Notes from an antibody design campaign against a Fis-like DNA-binding protein

Our target was a putative Fis-like DNA-binding protein from Nevskiaceae, and the stretch we used may be only one domain of it. Proteins of the Fis family typically grip DNA through a helix-turn-helix. The site discussed here is mostly helical, with some loop. It is crowded with arginines and lysines, with a few glutamates and some greasy side chains among them.

Target sequence: MDDYFSSLNGHAPAELYEMILGQIEPPLLRATLRYCDHNQSRAAEMLGLNRATLRKKLRQHRITAKPEH

The binder was an antibody Fv, with a heavy chain variable domain (HC) and a light chain variable domain (LC). Residues are numbered straight along each chain as shown, not by an antibody scheme.

Starting binder, HC then LC: VH: QVQLVQSGGGVVQPRRSLRLSCAASGFTFSNYAMHWVRQAPGKGLEWVAVINDYGDFTYYADSVKGRFTVSRDNSKNTLYLQMNSLRAEDTSVYYCAREIVLVLGSGYSRYFLDTWGQGTLVTVSS VL: QPVLTQPPSASGSPGQRVTISCSGSSSNGGIYNFNWYQQLPGTAPKLLIYSNSKRPSGVPDRFSGSKSGTSASLAISGLQSEDEAVYYCAAIDTRDQTTAVFGGGTKLTVL

Structure prediction before any mutation:
């Protein structure tokens, strides 16, 4: 959080909540996928999301479905 | 302050290679996807490529696919563009830019490019 | 891939209001979220408007953006000589949700 605020370069973003989610969601999704051996159905259940919602979030953040590219 | 400082341009002959660099400071580089955008002399902006935060997802414009490779070294806070098999039509000022993602409930991608490097001229001439 | 069409030029006198249009093609499934970039002579582009109408900090409120259907408009009120630049609209290709598409740019002249 503190490093995010220092990176604003003097700007106060208009949509801070949505921007912060952009920073937090990728590590959460990657860690959950790793814990679930990249089983998306298990990861969605663990996160409390339906599978379609998880897939949309992975696509948005460009998180690959496989452990390595 | 967020900064992107570019280097590596120059004049080259067709079918040769160049590597561009974009050094980041003032933010946690490894948290951000990064883009390359180019502008031919007297022309508009053309999107070239993106690399995600981890560096394991890349995507390219059709005009450069197979010839250009975007990469990053998060330990050095540096973004790269390797340009192979250069053509006269690749002559442009090349910009690196930082992506800001807006997460909405829908999950659809919305982003903008909030910080741009100063640009690096690449001239491909025989 | 969608196409964004802008007039190649626009002009206005100091203190006037000028608008710059951006028309999106139908190929993007009718889905557009527009950003605007300002490019002053000899410089890199700078973000001016995001999410159709939002201004980042440091952009004067005389710059405003709007969206109507598949089209966007950038309005500049109280025109100043420093506003002389090329203005680009941009959107994301919804098919890959990744490719940025730019309009051809509008060169604004302050008379």
């Amino acid at each position: 959080m503190d490093d995010y605020f220092s990176s604003l370069n003097g700007h106060a973003p208009a949509e801070l909540y949505e921007m912060i989610l952009g920073q937090i969601e990728p590590p959460l999704l990657r860690a959950t996928l790793r814990y679930c051996d990249h089983n998306q159905s298990r990861a969605a259940e663990m996160l409390g999301l339906n599978r379609a919602t998880l897939r949309k979030k992975l696509r948005q953040h460009r998180i690959t479905a496989k452990p390595e590219h | 302050q967020v900064q992107l400082v570019q280097s590596g341009g120059g004049v080259v002959q067709p079918r040769r290679s160049l590597r561009l660099s974009c050094a980041a400071s003032g933010f946690t580089f490894s948290n951000y996807a990064m883009h390359w955008v180019r502008q031919a002399p007297g022309k508009g902006l053309e999107w070239v490529a993106v690399i995600n935060d981890y560096g394991d997802f890349t995507y390219y414009a059709d005009s450069v696919k197979g010839r250009f490779t975007v990469s990053r070294d998060n330990s050095k806070n540096t973004l790269y563009l390797q340009m192979n098999s250069l053509r006269a039509e690749d002559t442009s000022v090349y910009y690196c830019a930082r992506e800001i993602v807006l997460v909405l409930g829908s999950g659809y991608s919305r982003y903008f490019l909030d910080t741009w490097g100063q640009g690096t001229l690449v001239t491909v001439s025989s | 891939q969608p196409v964004l069409t802008q007039p190649p030029s626009a002009s206005g006198s100091p203190g006037q209001r000028v608008t710059i249009s951006c028309s999106g093609s139908s190929s993007n499934g009718g889905i557009y979220n527009f950003n605007w970039y300002q490019q002053l002579p000899g410089t890199a582009p700078k973000l001016l408007i995001y999410s159709n109408s939002k201004r980042p900090s440091g952009v004067p409120d005389r710059f405003s953006g709007s969206k109507s259907g598949t089209s966007a408009s950038l309005a500049i009120s109280g025109l100043q000589s420093e506003d002389e630049a090329v203005y680009y609209c941009a959107a994301i290709d919804t098919r890959d949700q990744t490719t940025a598409v730019f309009g051809g740019g509008t060169k604004l002249t302050v008379l």

Keep in mind that the structures and the effects I describe are all what a prediction model expects; nothing was measured, and real binding may differ. For the starting binder, the model offered no placement on the target that we could trust. Each mutant was built on the current lead and compared with it.

The first mutant carried HC Y54->R, in CDR-H2. With no reliable placement, we couldn't say what Y54 touched. When you put this replacement into the binder, predicted affinity for the target held about level, so the lead stayed as it was. R54 had no trustworthy placement either, so the contacts explain nothing here.

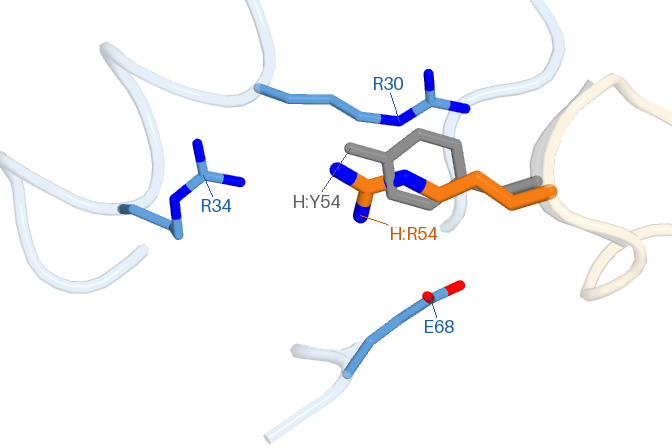
HC Y54->R, with the old side chain in gray, the new one in orange, and target residues R30, R34 and E68 in blue. In every panel, a dashed line is a polar contact in that particular model; the description keeps to bonds found in a majority of the models.

Next came two replacements together, HC D56->L in CDR-H2 and HC F112->Q in CDR-H3. Again, the old contacts were unknown. With this pair, the binder was expected to bind less tightly, and the lead was kept. The mutant's placement was no clearer, so we could neither explain the loss nor divide it between the two.

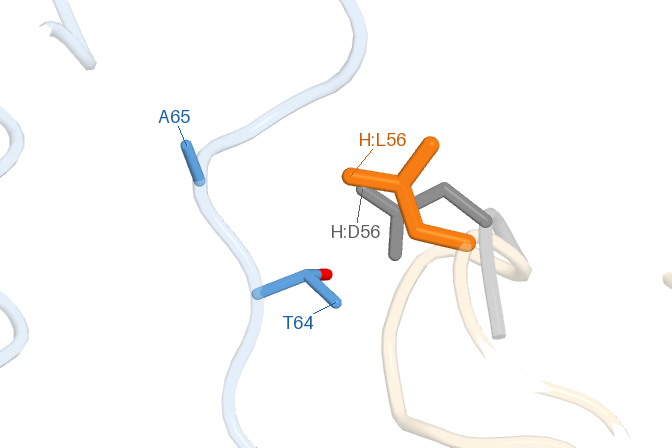
HC D56->L, with the old binder laid onto the new pose, near target residues T64 and A65.

Let's talk about HC Y32->V, in CDR-H1, with LC Q97->E, in CDR-L3. Neither old residue had a contact we could rely on. Together they were predicted to help binding, and both went into the new lead. Now there was a placement to read. V32 had no steady contact, while E97 formed a salt bridge with the target's R59. That pairing of opposite charges may have helped, though the two replacements weren't separated.

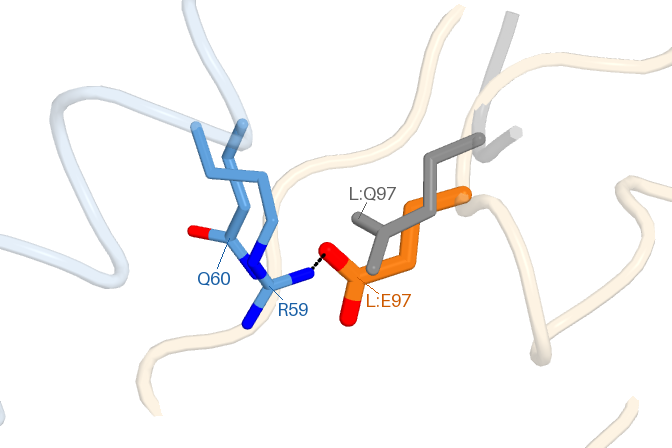
LC Q97->E, beside target residues R59 and Q60.

With a pose in hand, we returned to HC position 54 with Y54->L. The tyrosine lay against the target's R30. Predicted binding of the target after this replacement remained comparable, and the lead kept its tyrosine. L54 still rested on R30, so nonpolar contact with that arginine probably didn't require an aromatic ring.

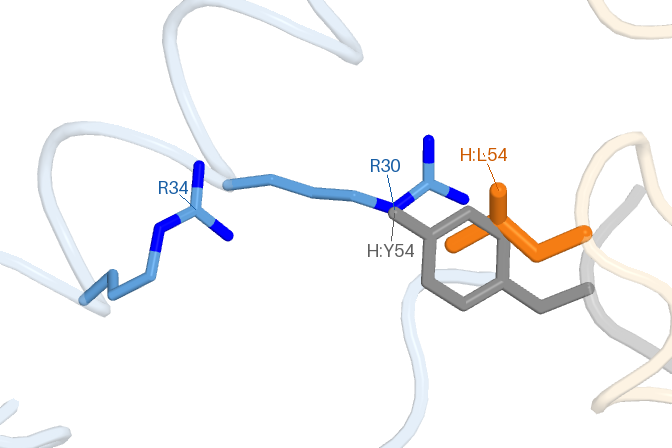
HC Y54->L, near target residues R30 and R34.

Then two replacements in CDR-H3: HC L102->E and HC S109->L. L102 sat against E18 and M19 of the target, and S109 touched Q60 and hydrogen-bonded to it. If both were made, the model said, the binder would bind the target far worse. They were dropped. The mutant had no dependable pose. One likely problem was a negative charge placed where leucine had faced E18, but S109 changed too, so the blame can't be assigned.

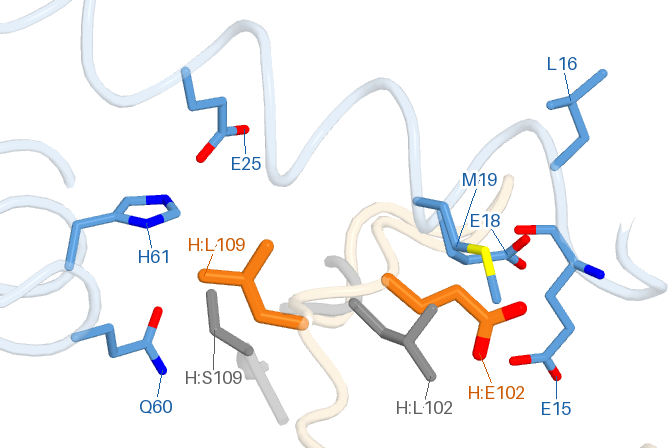
HC L102->E and S109->L, laid onto the earlier design's pose, with target residues E15, L16, E18, M19, E25, Q60 and H61.

The next mutant had HC F57->Y in CDR-H2, plus HC E99->S and HC V103->I in CDR-H3. In the lead, F57 lay on the target's R62, and E99 made a salt bridge with that same arginine. V103 shared a backbone-to-backbone hydrogen bond with E18 and nestled against L21 and E25. When you put all three replacements into the binder, predicted affinity fell sharply, so the lead stood. No reliable contacts remained to read. Serine can't supply the charge that E99 offered R62, which may be part of the story.

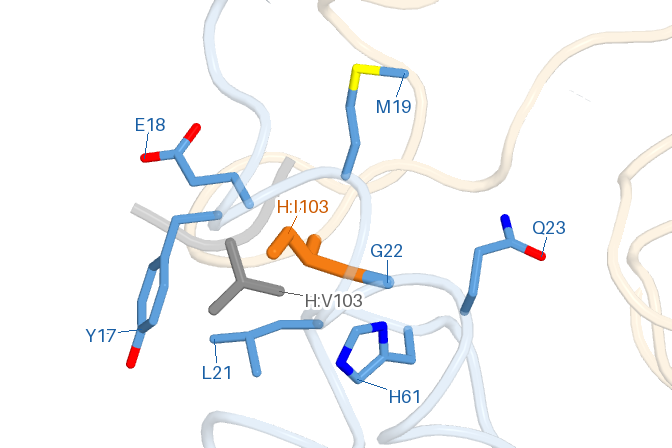
HC V103->I, near target residues Y17, E18, M19, L21, G22, Q23 and H61.

We then paired HC D53->R, in CDR-H2, with HC L104->I, in CDR-H3. D53 held a salt bridge with the target's R30, and L104 only brushed E18. With both in place, the binder was expected to bind less tightly, and neither was kept. The new pose was too uncertain to read. Arginine in place of aspartate would set positive against positive near R30, a plausible cost, but L104->I can't be ruled out.

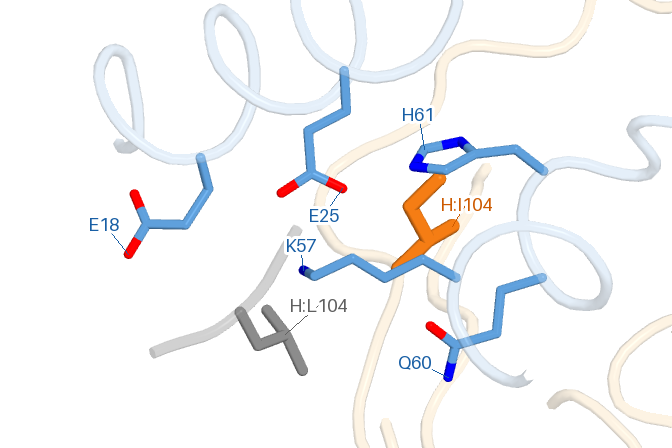
HC L104->I, laid onto the earlier design's pose, near target residues E18, E25, K57, Q60 and H61.

Let's talk about HC Y108->R, in CDR-H3, and LC Y50->V, in the framework. Y108 made slight contact with the target's K56 and Q60. Y50 lay on E15 and M19, and its side chain hydrogen-bonded to the backbone of A14. The pair was predicted to leave binding about unchanged, so the lead was retained. R108 now sat close to K56, like charge near like, and V50 merely grazed E15. Nothing in these contacts shows what made up for the apparent losses.

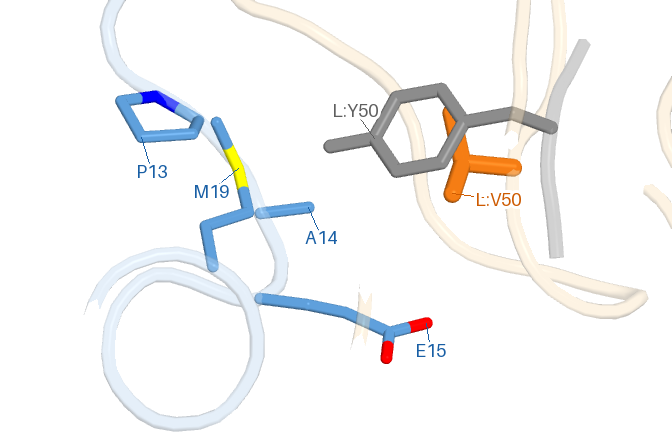
LC Y50->V, near target residues P13, A14, E15 and M19.

Next was a single replacement in CDR-L3, LC T98->P. The threonine made only slight contact with the target's R62. Predicted binding after T98->P improved, and the proline joined the lead. P98 now lay firmly against R62. In CDR-H3, the backbone of G107 gained hydrogen bonds to K56 and Q60, and the side chain of Y111 gained one to the backbone of Q60. HC F112 and LC Y50 lost M19, and LC E97 lost its salt bridge with R59. The likely gain was proline's nonpolar surface against the long carbon chain of R62.

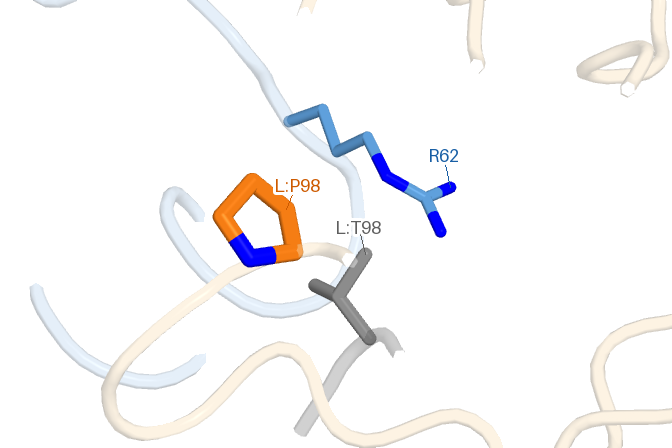
LC T98->P, beside target residue R62.

Then came HC G107->A and HC Y111->D, both in CDR-H3, with LC R95->H in CDR-L3. G107 and Y111 had the hydrogen bonds just described, Y111 also lay on Q60, and R95 lightly touched R59. If all three were made, the binder was predicted to bind the target far worse. They were rejected. The pose shifted: A107 kept only a light touch on K56, D111 still hydrogen-bonded to Q60, and H95 still brushed R59. Elsewhere, L102 lost M19, V103 lost its backbone bond to E18, and S109 lost its bond to Q60. Aspartate lacks tyrosine's large aromatic surface, which may have mattered, but the three weren't tested apart.

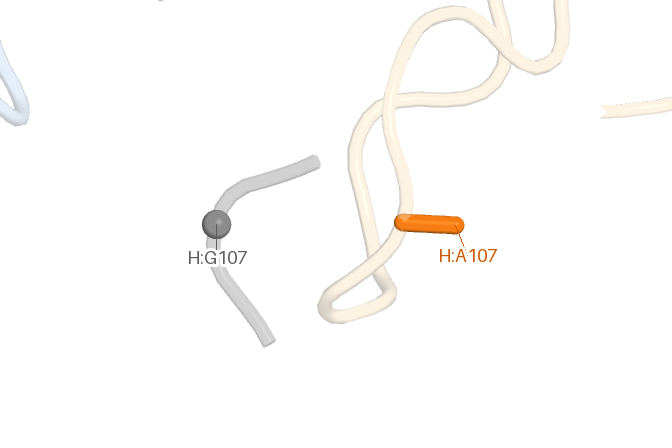
HC G107->A, with the old binder laid onto the new pose and no target residue close enough to be drawn.

Three more CDR-H3 replacements followed: HC L102->I, V103->L and Y108->R. L102 touched E15, E18 and M19 of the target; V103 had its backbone bond to E18 and its contacts with L21 and E25; Y108 rested on K56. When you put these into the binder, predicted affinity for the target fell steeply, and the lead stayed put. The mutant had no readable pose. L102->I and V103->L only rearranged greasy side chains, so the shape of the loop's fit may matter, but Y108->R came along with them.

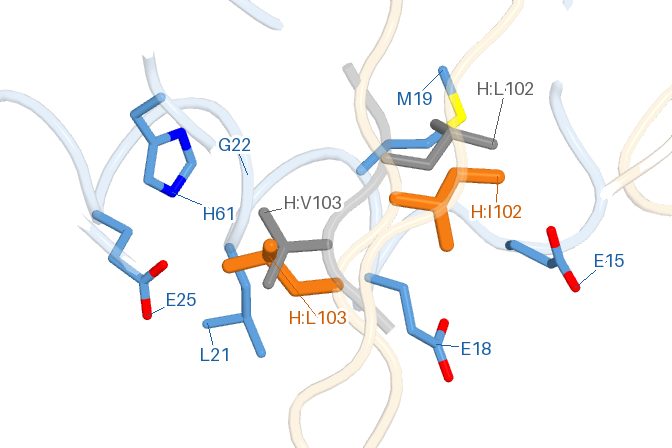
HC L102->I and V103->L, near target residues E15, E18, M19, L21, G22, E25 and H61.

Now HC V32->Y, which restored the starting residue in CDR-H1, with LC D96->E in CDR-L3. Neither V32 nor D96 had a steady contact. With the pair, the binder was expected to bind more tightly, and both were carried forward. Y32 hydrogen-bonded to the target's S7 and lay on Q23. The backbone of E96 bonded to R59, and that of P98 to R62. LC S57 lost its contact with G10. Tyrosine offers a ring and a hydroxyl that valine lacks, a likely contribution, though E96 arrived at the same time.

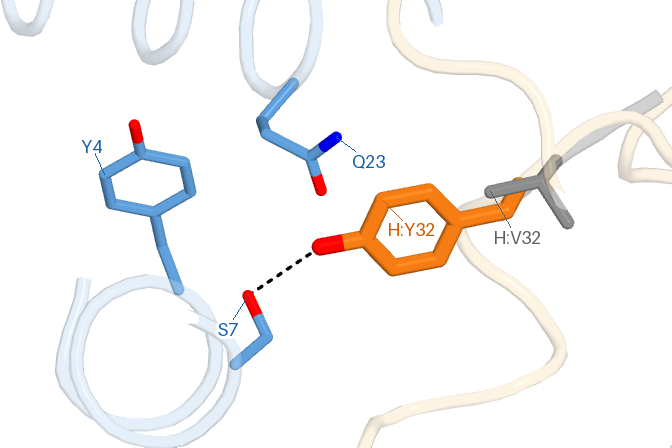
HC V32->Y, near target residues Y4, S7 and Q23.

Let's talk about HC G26->N and HC N31->G, in CDR-H1, with HC D56->G, in CDR-H2. G26 skimmed S6 and S7 of the target, N31 skimmed D3 and Q23, and D56 hydrogen-bonded to T64. Together they were predicted to hurt binding, and the lead was unchanged. N26 did no more than G26 had, while the backbone of G31 gained a bond to Q23. G56, with no side chain to offer, made only slight contact with T64. That lost bond may have cost something, but three replacements are hard to untangle.

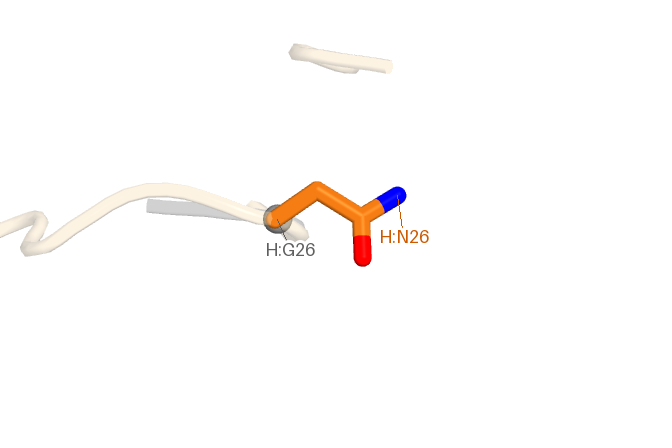
HC G26->N, with no target residue close enough to be drawn.

A simpler case was LC E97->Q, alone. By this stage, E97 made only light contact with the target's R59. Predicted binding after the replacement remained comparable, so the lead kept glutamate. Q97 lightly touched R59 and R62, and P98 gained contact with Q60. With no salt bridge left to lose, giving up the charge probably cost little.

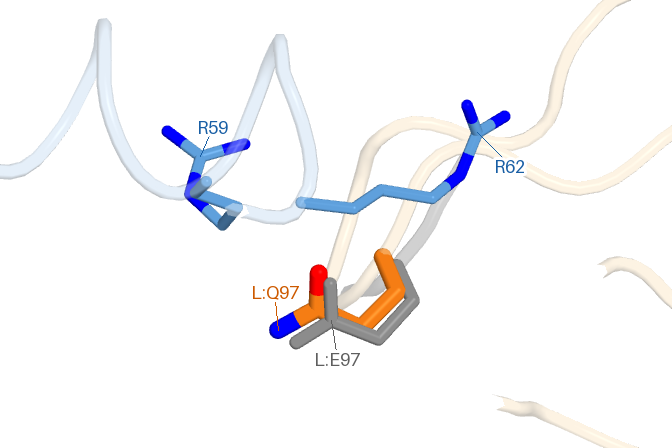
LC E97->Q, near target residues R59 and R62.

Another single replacement was HC F112->W, in CDR-H3. F112 had no steady contact with the target. If it was made, the model said, the binder would bind far worse, and phenylalanine stayed. W112 brushed H11 and M19, while L104 lost its contact with E18. Tryptophan's extra bulk may have disturbed the loop around it.

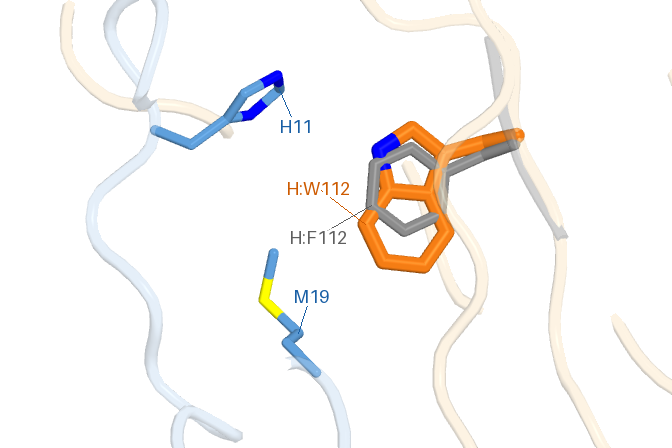
HC F112->W, near target residues H11 and M19.

Next we combined HC F57->V in CDR-H2, HC L104->M in CDR-H3 and LC K54->R in CDR-L2. F57 lay on the target's R62, L104 on E18, and K54 touched E15 and formed a salt bridge with it. When you put these three into the binder, predicted affinity for the target rose, and all became part of the new lead. Every one of those contacts survived. HC Y59 also gained R62, HC Y108 gained K56, and LC P98 gained R59, while D56 lost its bond to T64. The replacements conserved nonpolar or positive character, which may be why the contacts held; which one drove the gain is unknown.

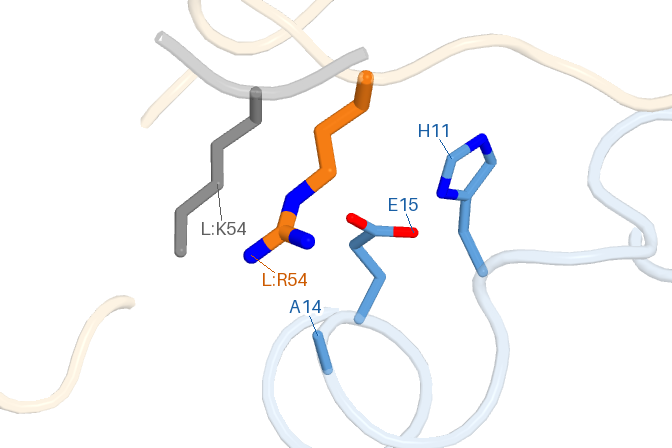
LC K54->R, near target residues H11, A14 and E15.

We went back to CDR-L3 with LC P98->E. The proline lay across R59, Q60 and R62 of the target, and its backbone bonded to R62. With glutamate there, the binder was expected to bind less tightly, so proline remained. E98 kept the backbone bond and the contact with Q60 but lost its contacts with both arginines. Opposite charge alone apparently didn't replace proline's nonpolar contact.

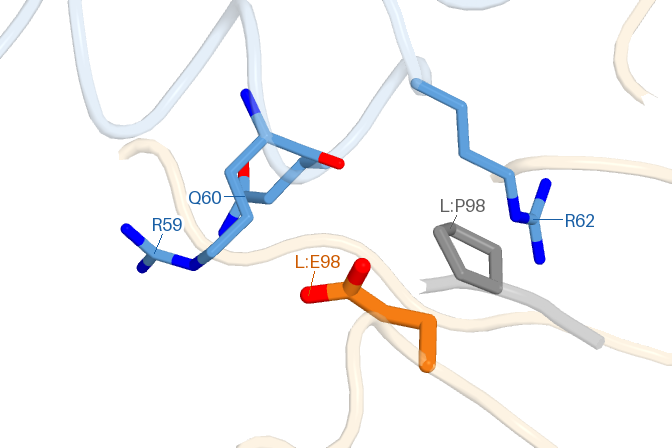
LC P98->E, near target residues R59, Q60 and R62.

Last, HC F27->Y in CDR-H1, HC Y54->R in CDR-H2 and HC F112->L in CDR-H3. F27 and F112 had no steady contacts, and Y54 lay on the target's R30. Let's talk about the three together: they were predicted to hurt binding, and none was adopted. Y27 reached S7, and L112 reached P13. R54 stayed on R30 and made a salt bridge with E68, but crowded its positive charge near R30 and R34. HC R98 and V103 gained contacts with S7 and G22, while G107 and Y108 lost K56 and S109 lost contact with Q60. The weakened grip on K56 and Q60 may explain the drop, though not which replacement caused it.

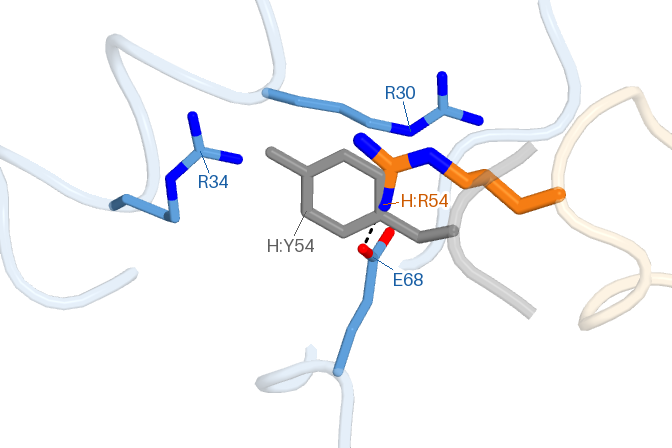
HC Y54->R, near target residues R30, R34 and E68.

So the overall best was the lead with HC V57 and M104, and LC R54, E96, E97 and P98; HC Y32 was back to its starting identity. It was predicted to bind far better than the starting binder, with moderate confidence in its interface.

Final binder, HC then LC: VH: QVQLVQSGGGVVQPRRSLRLSCAASGFTFSNYAMHWVRQAPGKGLEWVAVINDYGDVTYYADSVKGRFTVSRDNSKNTLYLQMNSLRAEDTSVYYCAREIVLVMGSGYSRYFLDTWGQGTLVTVSS VL: QPVLTQPPSASGSPGQRVTISCSGSSSNGGIYNFNWYQQLPGTAPKLLIYSNSRRPSGVPDRFSGSKSGTSASLAISGLQSEDEAVYYCAAIDTREEPTAVFGGGTKLTVL

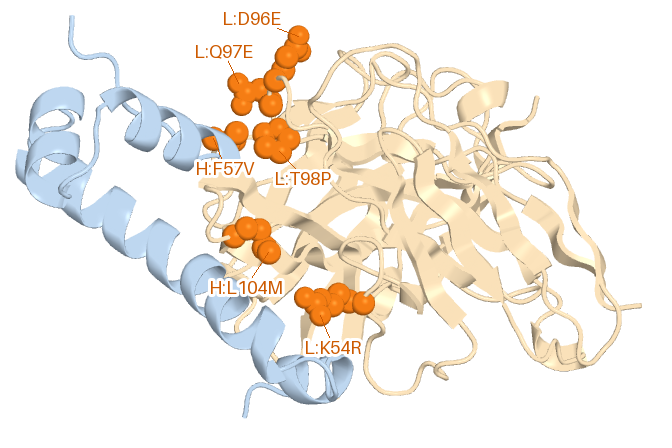
The whole final complex, with the target in pale blue, the binder in pale orange, and the side chains that differ from the start as orange spheres.

What does this target want from a binder? The predictions favor a snug, mostly nonpolar CDR-H3 against the helix around E15, E18, M19 and L21, with HC L102, V103 and M104 in place. Changes at 102 and 103 came with large predicted losses, but always in company. Nearby, HC G107, S109 and Y111 hydrogen-bond around K56 and Q60, and the predictions favor leaving them alone, with the same doubt.

For the arginines, they favor acids where a salt bridge forms, as at HC D53 with R30 and E99 with R62, and nonpolar surface elsewhere. LC 98 is the clearest case: proline beat both threonine and glutamate in single replacements. At LC 54, a positive side chain suits E15.

Some positions look forgiving. HC 54 took leucine or arginine alone without predicted loss, and LC 97 took glutamine once its salt bridge was gone. The predictions advise against tryptophan at HC 112, even though the phenylalanine there has no steady contact: a residue can matter without touching the target.